Nanobody substitutions against a Clostridium perfringens PemK/MazF toxin

The target is a type II toxin-antitoxin system PemK/MazF family toxin from Clostridium perfringens.

Target sequence: MARKIDTRFKRGDVLLIDLGQEVKGSEQKGKRPCVVISNNRGNGFSPVLTVLSITSQQKAAIPTHVEIEKSLENGLTYDKSLVLAEQVRTISKERVIRKFGTLSEDDMQKVDKAIMKSLFN

Starting nanobody, numbered sequentially along the chain: QVQLAETGGGLVQPGGARTLSCAASESIDSFNAMGWYRQAPGKPRELVAEIVRSGDTNYGDSLKGRFTISRDNAANTVNLQMNNLAPEDTALYYCNALQVGPGGVVNYWGQGTQVTVSS

Structure prediction before any mutation:
Amino acid sequence: MARKIDTRFKRGDVLLIDLGQEVKGSEQKGKRPCVVISNNRGNGFSPVLTVLSITSQQKAAIPTHVEIEKSLENGLTYDKSLVLAEQVRTISKERVIRKFGTLSEDDMQKVDKAIMKSLFN
Amino acid sequence: QVQLAETGGGLVQPGGARTLSCAASESIDSFNAMGWYRQAPGKPRELVAEIVRSGDTNYGDSLKGRFTISRDNAANTVNLQMNNLAPEDTALYYCNALQVGPGGVVNYWGQGTQVTVSS
Repeated sequence: MARKIDTRFKRGDVLLIDLGQEVKGSEQKGKRPCVVISNNRGNGFSPVLTVLSITSQQKAAIPTHVEIEKSLENGLTYDKSLVLAEQVRTISKERVIRKFGTLSEDDMQKVDKAIMKSLFN
Repeated sequence: QVQLAETGGGLVQPGGARTLSCAASESIDSFNAMGWYRQAPGKPRELVAEIVRSGDTNYGDSLKGRFTISRDNAANTVNLQMNNLAPEDTALYYCNALQVGPGGVVNYWGQGTQVTVSS
């Protein structure tokens, strides 16, 4: 049987995702914008995505928080939002509600650096 | 407090056309998505069309091709062009706006405008 490549989701896409209600502590919950960080080979074939949460809440300036300005291309509406590189989640594609847009290459480079700081020494 | 106001409803003959308009009390650029839903008597509310801030659109399964959603930033409205209307399109049509804020997702709804296609 031929396996179809799923082209809906690419690295850098900003998605509204239902993270669910059963979370603990400082974990993000509910319906939140997230950015896809899994690579496009996996995005095409896997039933899951790896994402980082995005928040418009004001938070401490630390190396794992990436400031993103709104644009038509990314679909965010707050002047400034934070990508939380420490809030890595693997989620089913079934949890995706809507695609808002895509982060710029420049912003994704900042996200890549924050992931390195969050997950590596 | 966001308010949405629908206009353009009314009685229409089968095969006819209608444009619904939704005016918002704040800039439509402040919403992540806006759209139209409808509810016929005894049926659940269903998606008709939506448009996200980036300009991408999504339509209900059986409605694409007859209905077109567009954004008019100058008028600060989101419009639904409905063509070739049939009695099954009779419903209360609601404008919806979705906004992601610090506390989560908020959905705003208009009061609805009735579209009635004569049988």

All structures and effects on binding described here are computed predictions, not measurements.

Variant 1 makes the substitution V52A in CDR2 of the starting nanobody, where valine rests against target R98. The change is expected to help binding. A52 contacts target F100 instead, and binder D56 gains contact and a salt bridge with target K99. The smaller side chain probably lets CDR2 settle closer to this strand. This variant becomes the reference, the design on which later substitutions are made.

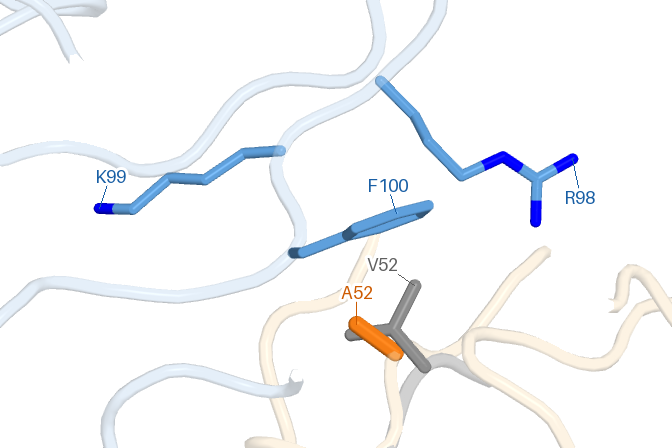
V52A beside target R98, K99 and F100, with the old side chain gray, the new one orange and target residues blue. In every panel, a dashed line is a polar contact in that particular model; a bond that most other predictions lack is treated as absent in the text.

Variant 2, D56I, replaces the CDR2 aspartate that now lies against target K99 and pairs with its charge. Binding is predicted to get a boost. I56 gives up the salt bridge but keeps the contact, suggesting that covering the lysine's hydrocarbon stem is worth more here than pairing with its tip. The reference becomes V52A/D56I.

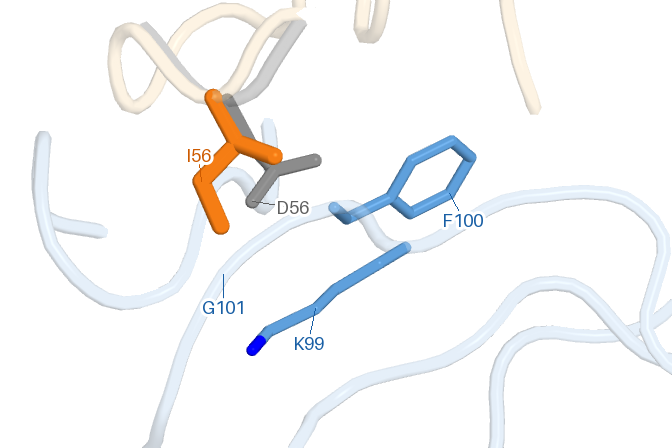
D56I with target K99, F100 and G101.

Variant 3 tests S54M in CDR2. The serine touches target E73 and hydrogen-bonds to the backbone of target F100. Methionine is predicted to diminish binding sharply. It reaches target L72, F100 and G101, but the hydrogen bond disappears, as does the contact between binder A52 and target F100. The added bulk may displace the loop.

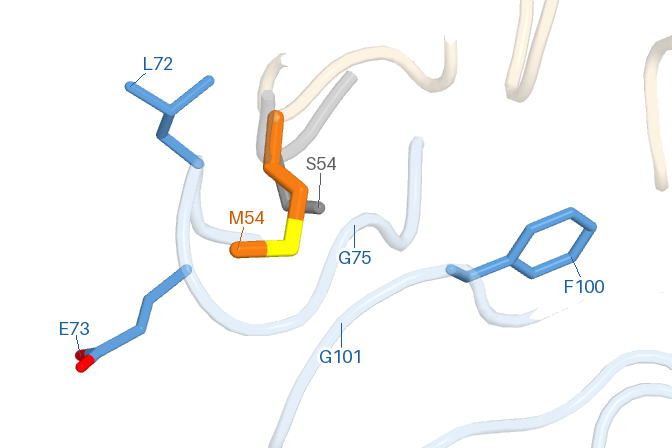
S54M with target L72, E73, G75, F100 and G101.

Variant 4 introduces A52E at the CDR2 alanine that sits against target F100. This is expected to hurt badly, and no reliable bound arrangement emerges. Although target R98 and K99 are nearby, a long, charged side chain probably fits poorly in a space where alanine outperforms even valine.

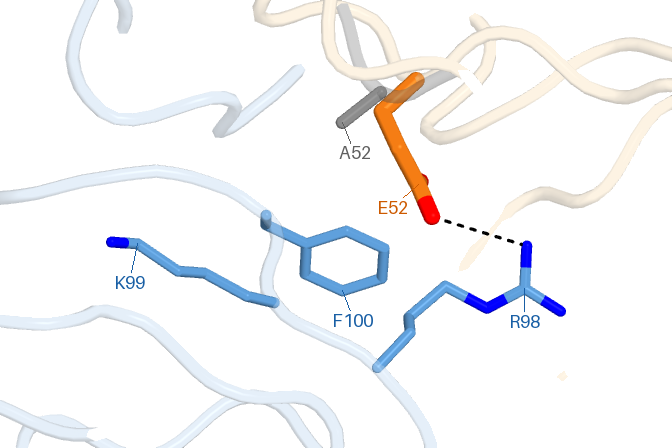
A52E with target R98, K99 and F100.

Variant 5, V105L, lengthens a CDR3 side chain in contact with target L16 and K31. The substitution is predicted to diminish binding. Leucine keeps both partners, and binder P102 gains a contact with target S56, so the contacts do not explain the decline. V105 stays.

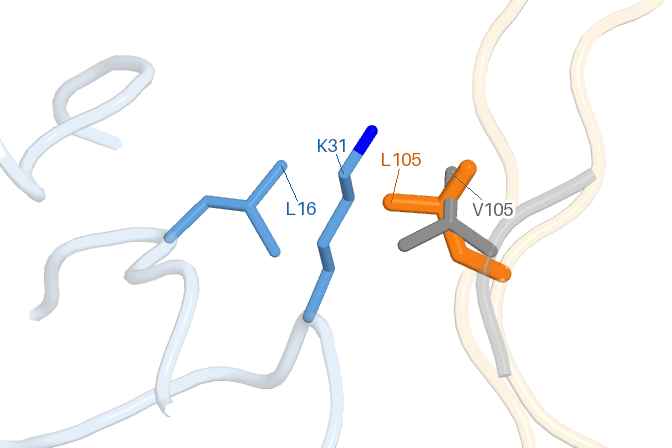
V105L with target L16 and K31.

Variant 6 carries S54I, replacing the serine that meets target E73 and bonds to the target F100 backbone. A large loss of binding is expected. The complex cannot be modelled with confidence. Like methionine, isoleucine is larger than serine and lacks its hydroxyl, which suggests that this site needs a small hydrogen-bonding residue.

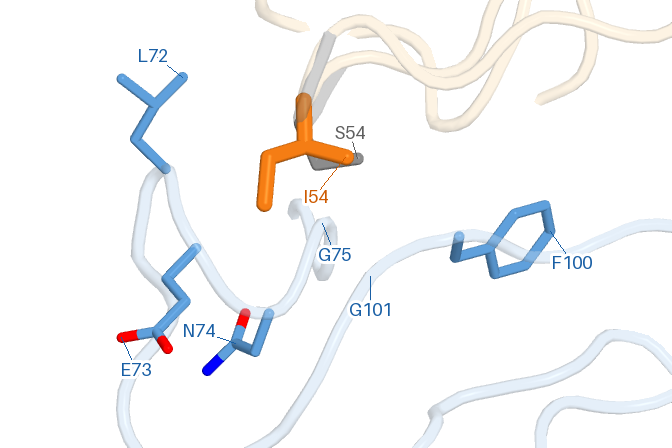
S54I with target L72, E73, N74, G75, F100 and G101.

Variant 7, I56V, shortens the CDR2 isoleucine lying along target K99. Predicted binding is essentially unchanged. Valine maintains that contact, and binder L98 picks up one with target R98. Either branched hydrophobic residue seems sufficient to cover the lysine stem, and the reference retains I56.

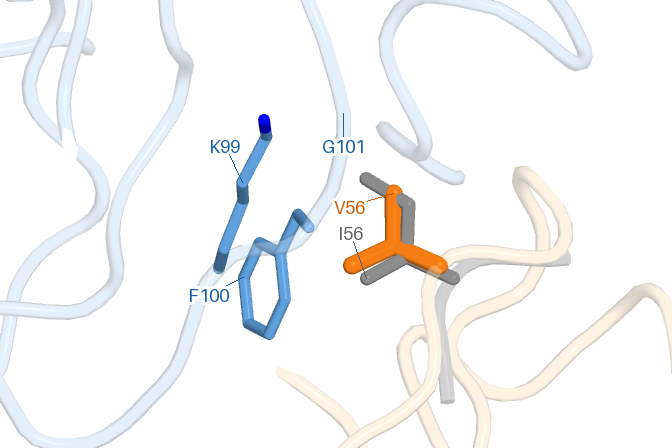
I56V with target K99, F100 and G101.

Variant 8 places S30Q in CDR1, where serine only grazes target T77. The substitution is expected neither to help nor to hurt. Glutamine makes similarly marginal contact, so this position probably lies at the rim of the interface. S30 is kept.

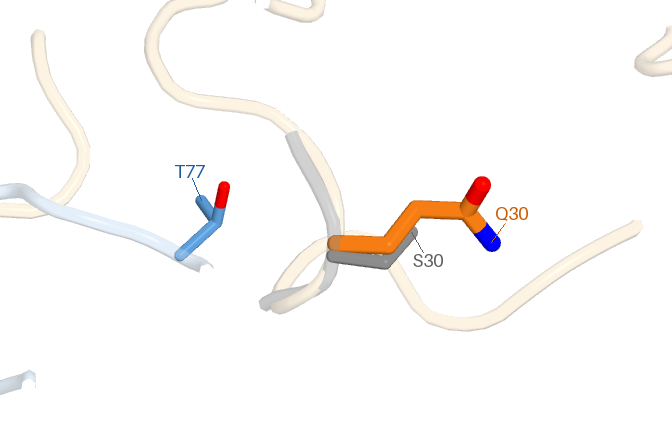
S30Q with target T77.

Variant 9 is L98F, at a CDR3 leucine that nestles against target L16 and F100. It is predicted to diminish binding greatly. Phenylalanine keeps these partners and adds target R98, but binder V105 loses its hold on target L16. The ring may be too large for the space, crowding its neighbor away from the hydrophobic patch.

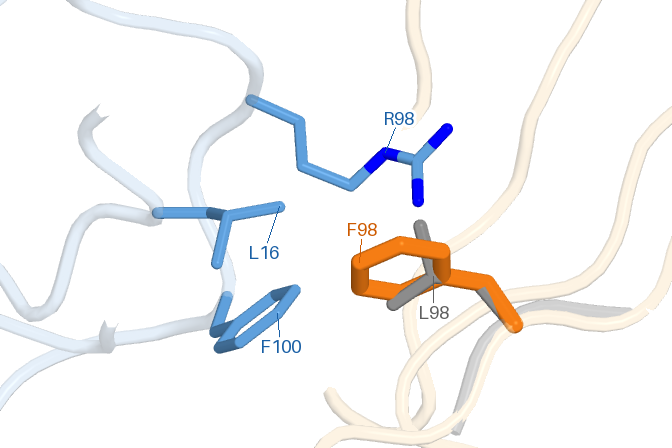
L98F with target L16, R98 and F100.

Variant 10, G101S, adds a side chain to a CDR3 glycine that brushes target R32 and Y78. Binding is expected to stay about level. Serine remains in light contact with Y78 alone, apparently tolerated without contributing much. The reference keeps its glycine.

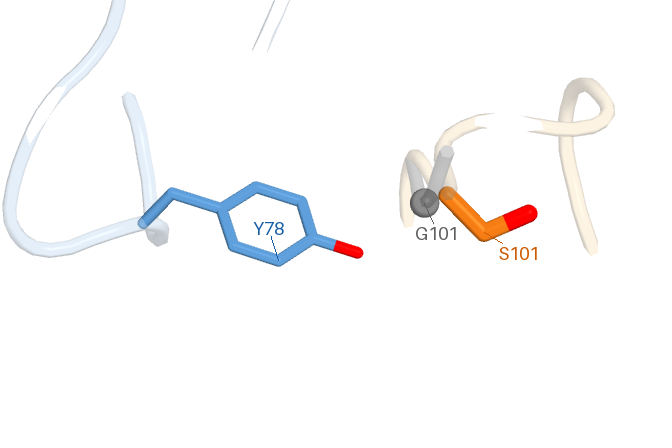
G101S with target Y78.

Variant 11 tests N32D in CDR1. The asparagine hydrogen-bonds to the backbone of target G75 and leans on target F100. Aspartate is expected to hurt severely, leaving no dependable model of the complex. It has nearly the same shape but carries a negative charge and cannot donate a side-chain hydrogen bond. Asparagine's amide probably donates to a backbone carbonyl, which aspartate would repel.

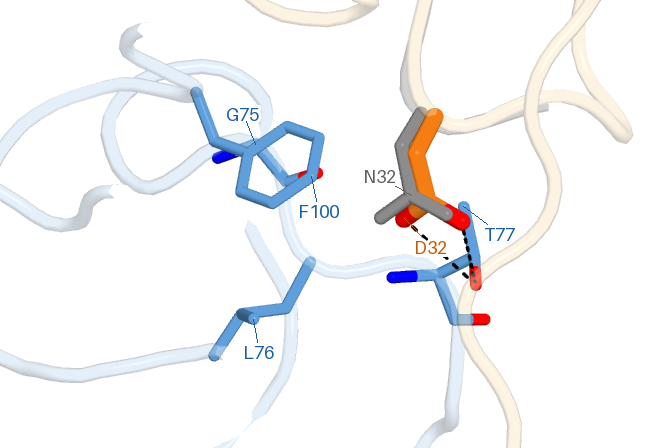
N32D with target G75, L76, T77 and F100.

Variant 12 introduces P102D at the CDR3 proline resting on target Y78. The prediction is for diminished binding. Aspartate hydrogen-bonds to target S56 and Y78, and its backbone also bonds to Y78. These polar contacts apparently do not repay the loss of proline's nonpolar surface or its restraint on the loop.

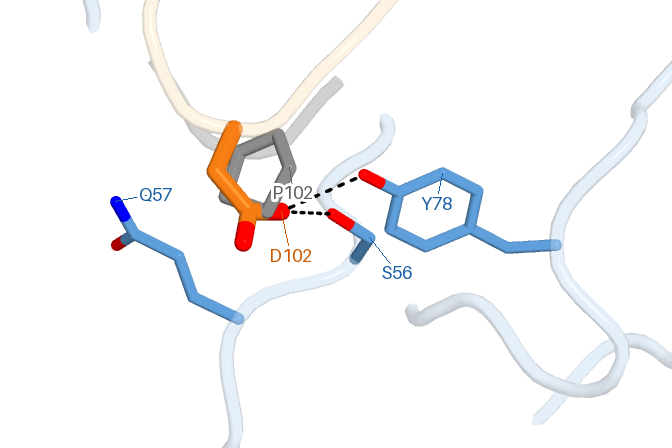
P102D with target S56, Q57 and Y78.

Variant 13, A33I, enlarges a CDR1 alanine that touches target R98. This is predicted to boost binding. Isoleucine keeps R98 and also reaches target F100, probably filling spare room between the arginine stem and the aromatic ring. The reference becomes A33I/V52A/D56I.

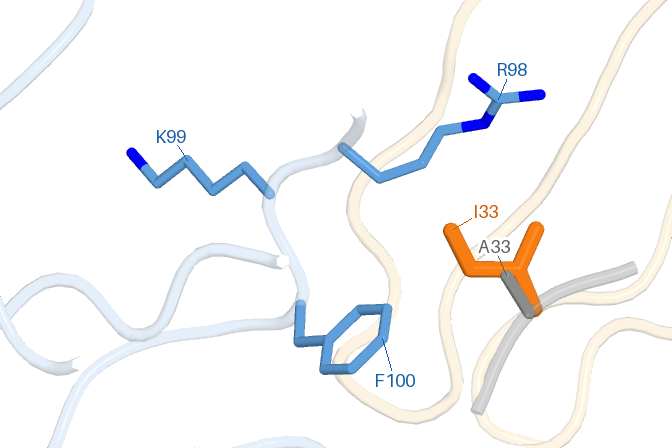
A33I with target R98, K99 and F100.

Variant 14 makes the substitution R53L in CDR2. The arginine hydrogen-bonds to the backbone of target S71 and L76 and lies against target L72, but it also sits near the like charge of target K70. Little change in binding is expected. Leucine loses the hydrogen bonds, removes the repulsion and contacts target L72 and G75. These effects may roughly cancel, and R53 stays.

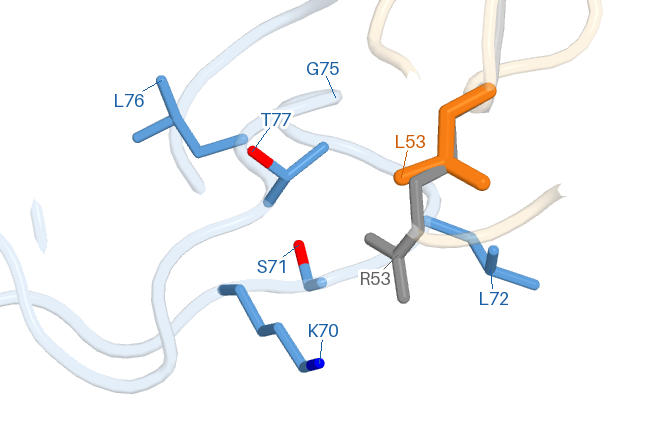
R53L with target K70, S71, L72, G75, L76 and T77.

Variant 15, R53Q, puts a neutral amide in place of the same arginine, which bonds to the target S71 and L76 backbone near K70. Glutamine is expected to hurt binding. Only the contact with target L72 survives. Relieving the repulsion seems insufficient when neither hydrogen bonds nor additional nonpolar contact replace what arginine provides.

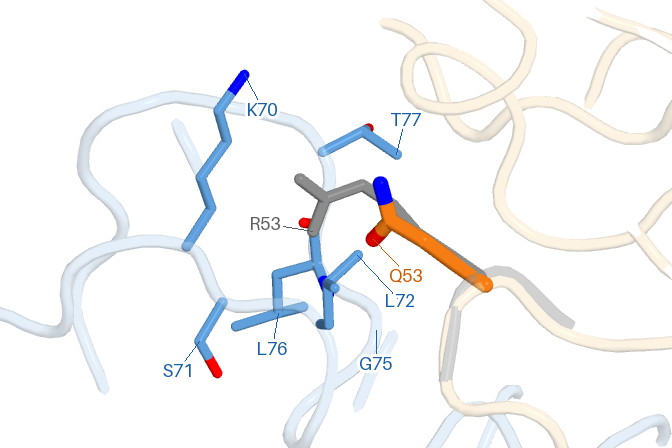
R53Q with target K70, S71, L72, G75, L76 and T77.

Variant 16 carries L98S, shrinking the CDR3 leucine that meets target L16 and F100. Binding is predicted to diminish. Serine hydrogen-bonds to target R98, and the backbone of binder G101 bonds to target R32, but leucine's hydrophobic contacts vanish and binder P102 leaves target Y78. Together with L98F, this suggests a need for a nonpolar side chain of about leucine's size.

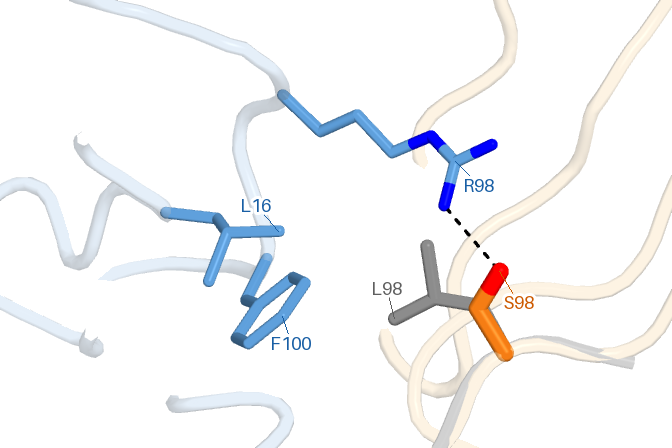
L98S with target L16, R98 and F100.

Variant 17 tries R53Y, exchanging the arginine that touches target L72 and bonds to the nearby backbone for an aromatic residue. The expected effect on binding is negligible. Tyrosine spreads across target S71, L72, G75 and T77, while binder A52 loses contact with target F100. As with leucine, broader surface contact appears to compensate for the missing hydrogen bonds. The reference is unchanged.

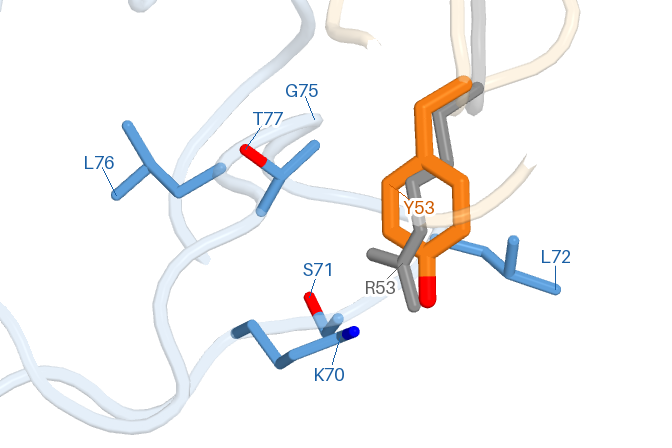
R53Y with target K70, S71, L72, G75, L76 and T77.

Variant 18, N32V, replaces the CDR1 asparagine that bonds to the target G75 backbone and contacts target F100. A steep drop in binding is predicted. Valine still touches F100 but cannot form the hydrogen bond. Binder A52 loses target F100, and binder L98 loses both target L16 and F100, suggesting that the asparagine helps seat the other loops.

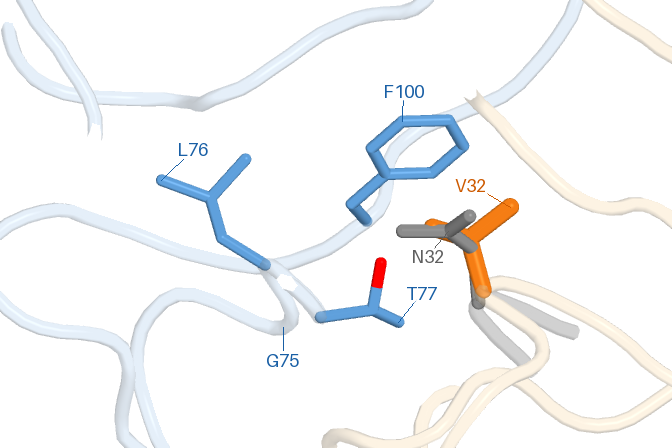
N32V with target G75, L76, T77 and F100.

Variant 19 is N32Q, which extends by one carbon the amide side chain that meets target G75 and F100. It is expected to hurt binding substantially. Glutamine keeps F100 but contacts and hydrogen-bonds to target T77 in place of G75. Binder A52 loses target F100, and binder P102 loses target Y78. The site seems to require both asparagine's chemistry and its exact reach.

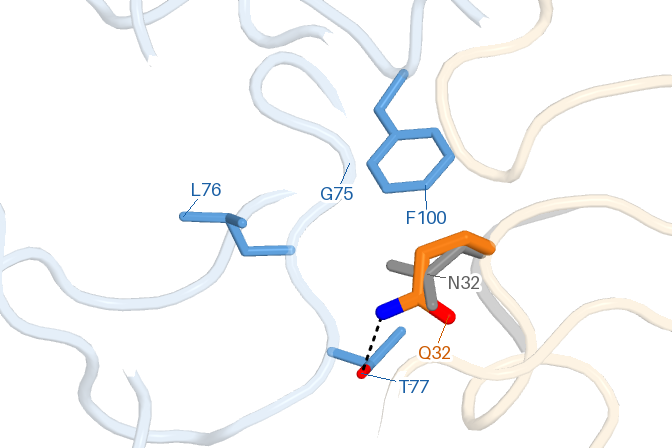
N32Q with target G75, L76, T77 and F100.

The best design overall is variant 13, A33I/V52A/D56I. It has a confidently modelled interface and is predicted to bind far better than the starting nanobody.

Final sequence: QVQLAETGGGLVQPGGARTLSCAASESIDSFNIMGWYRQAPGKPRELVAEIARSGITNYGDSLKGRFTISRDNAANTVNLQMNNLAPEDTALYYCNALQVGPGGVVNYWGQGTQVTVSS

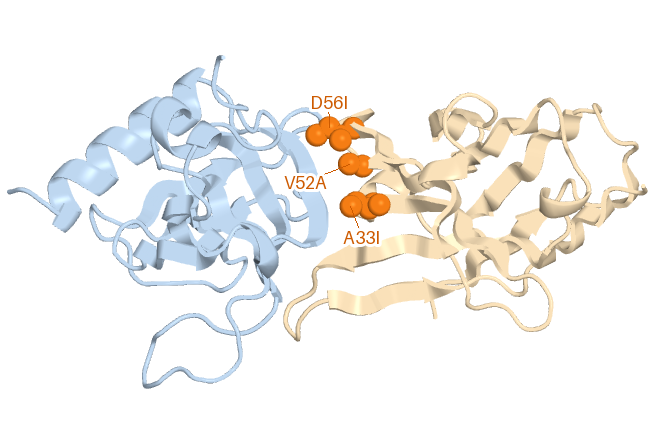
The whole final complex, with the target pale blue, the binder pale orange and the side chains that differ from the start shown as orange spheres.

The predictions favor a binder that fits closely around target R98, K99 and F100. Binder N32, I33, A52, L98 and V100 surround target F100, while binder Y37 and E50 meet target R98 with a hydrogen bond and a salt bridge. The roles of Y37, E50 and V100 rest on modelled contacts alone, since none is substituted. Among the residues tried, the preferred nonpolar side chains on the binder are isoleucine at 33, alanine at 52, isoleucine or valine at 56, leucine at 98, proline at 102 and valine at 105.

The predictions also favor keeping binder N32 and S54, whose short polar side chains bond to the target backbone at G75 and F100. Binder position 53 accepts arginine, leucine or tyrosine but fares worse with glutamine, and positions 30 and 101 tolerate the changes tried. The substitutions to avoid are those that disturb N32 or S54, add bulk at binder positions 52, 98 or 105, or trade the nonpolar contacts of L98 and P102 for new hydrogen bonds.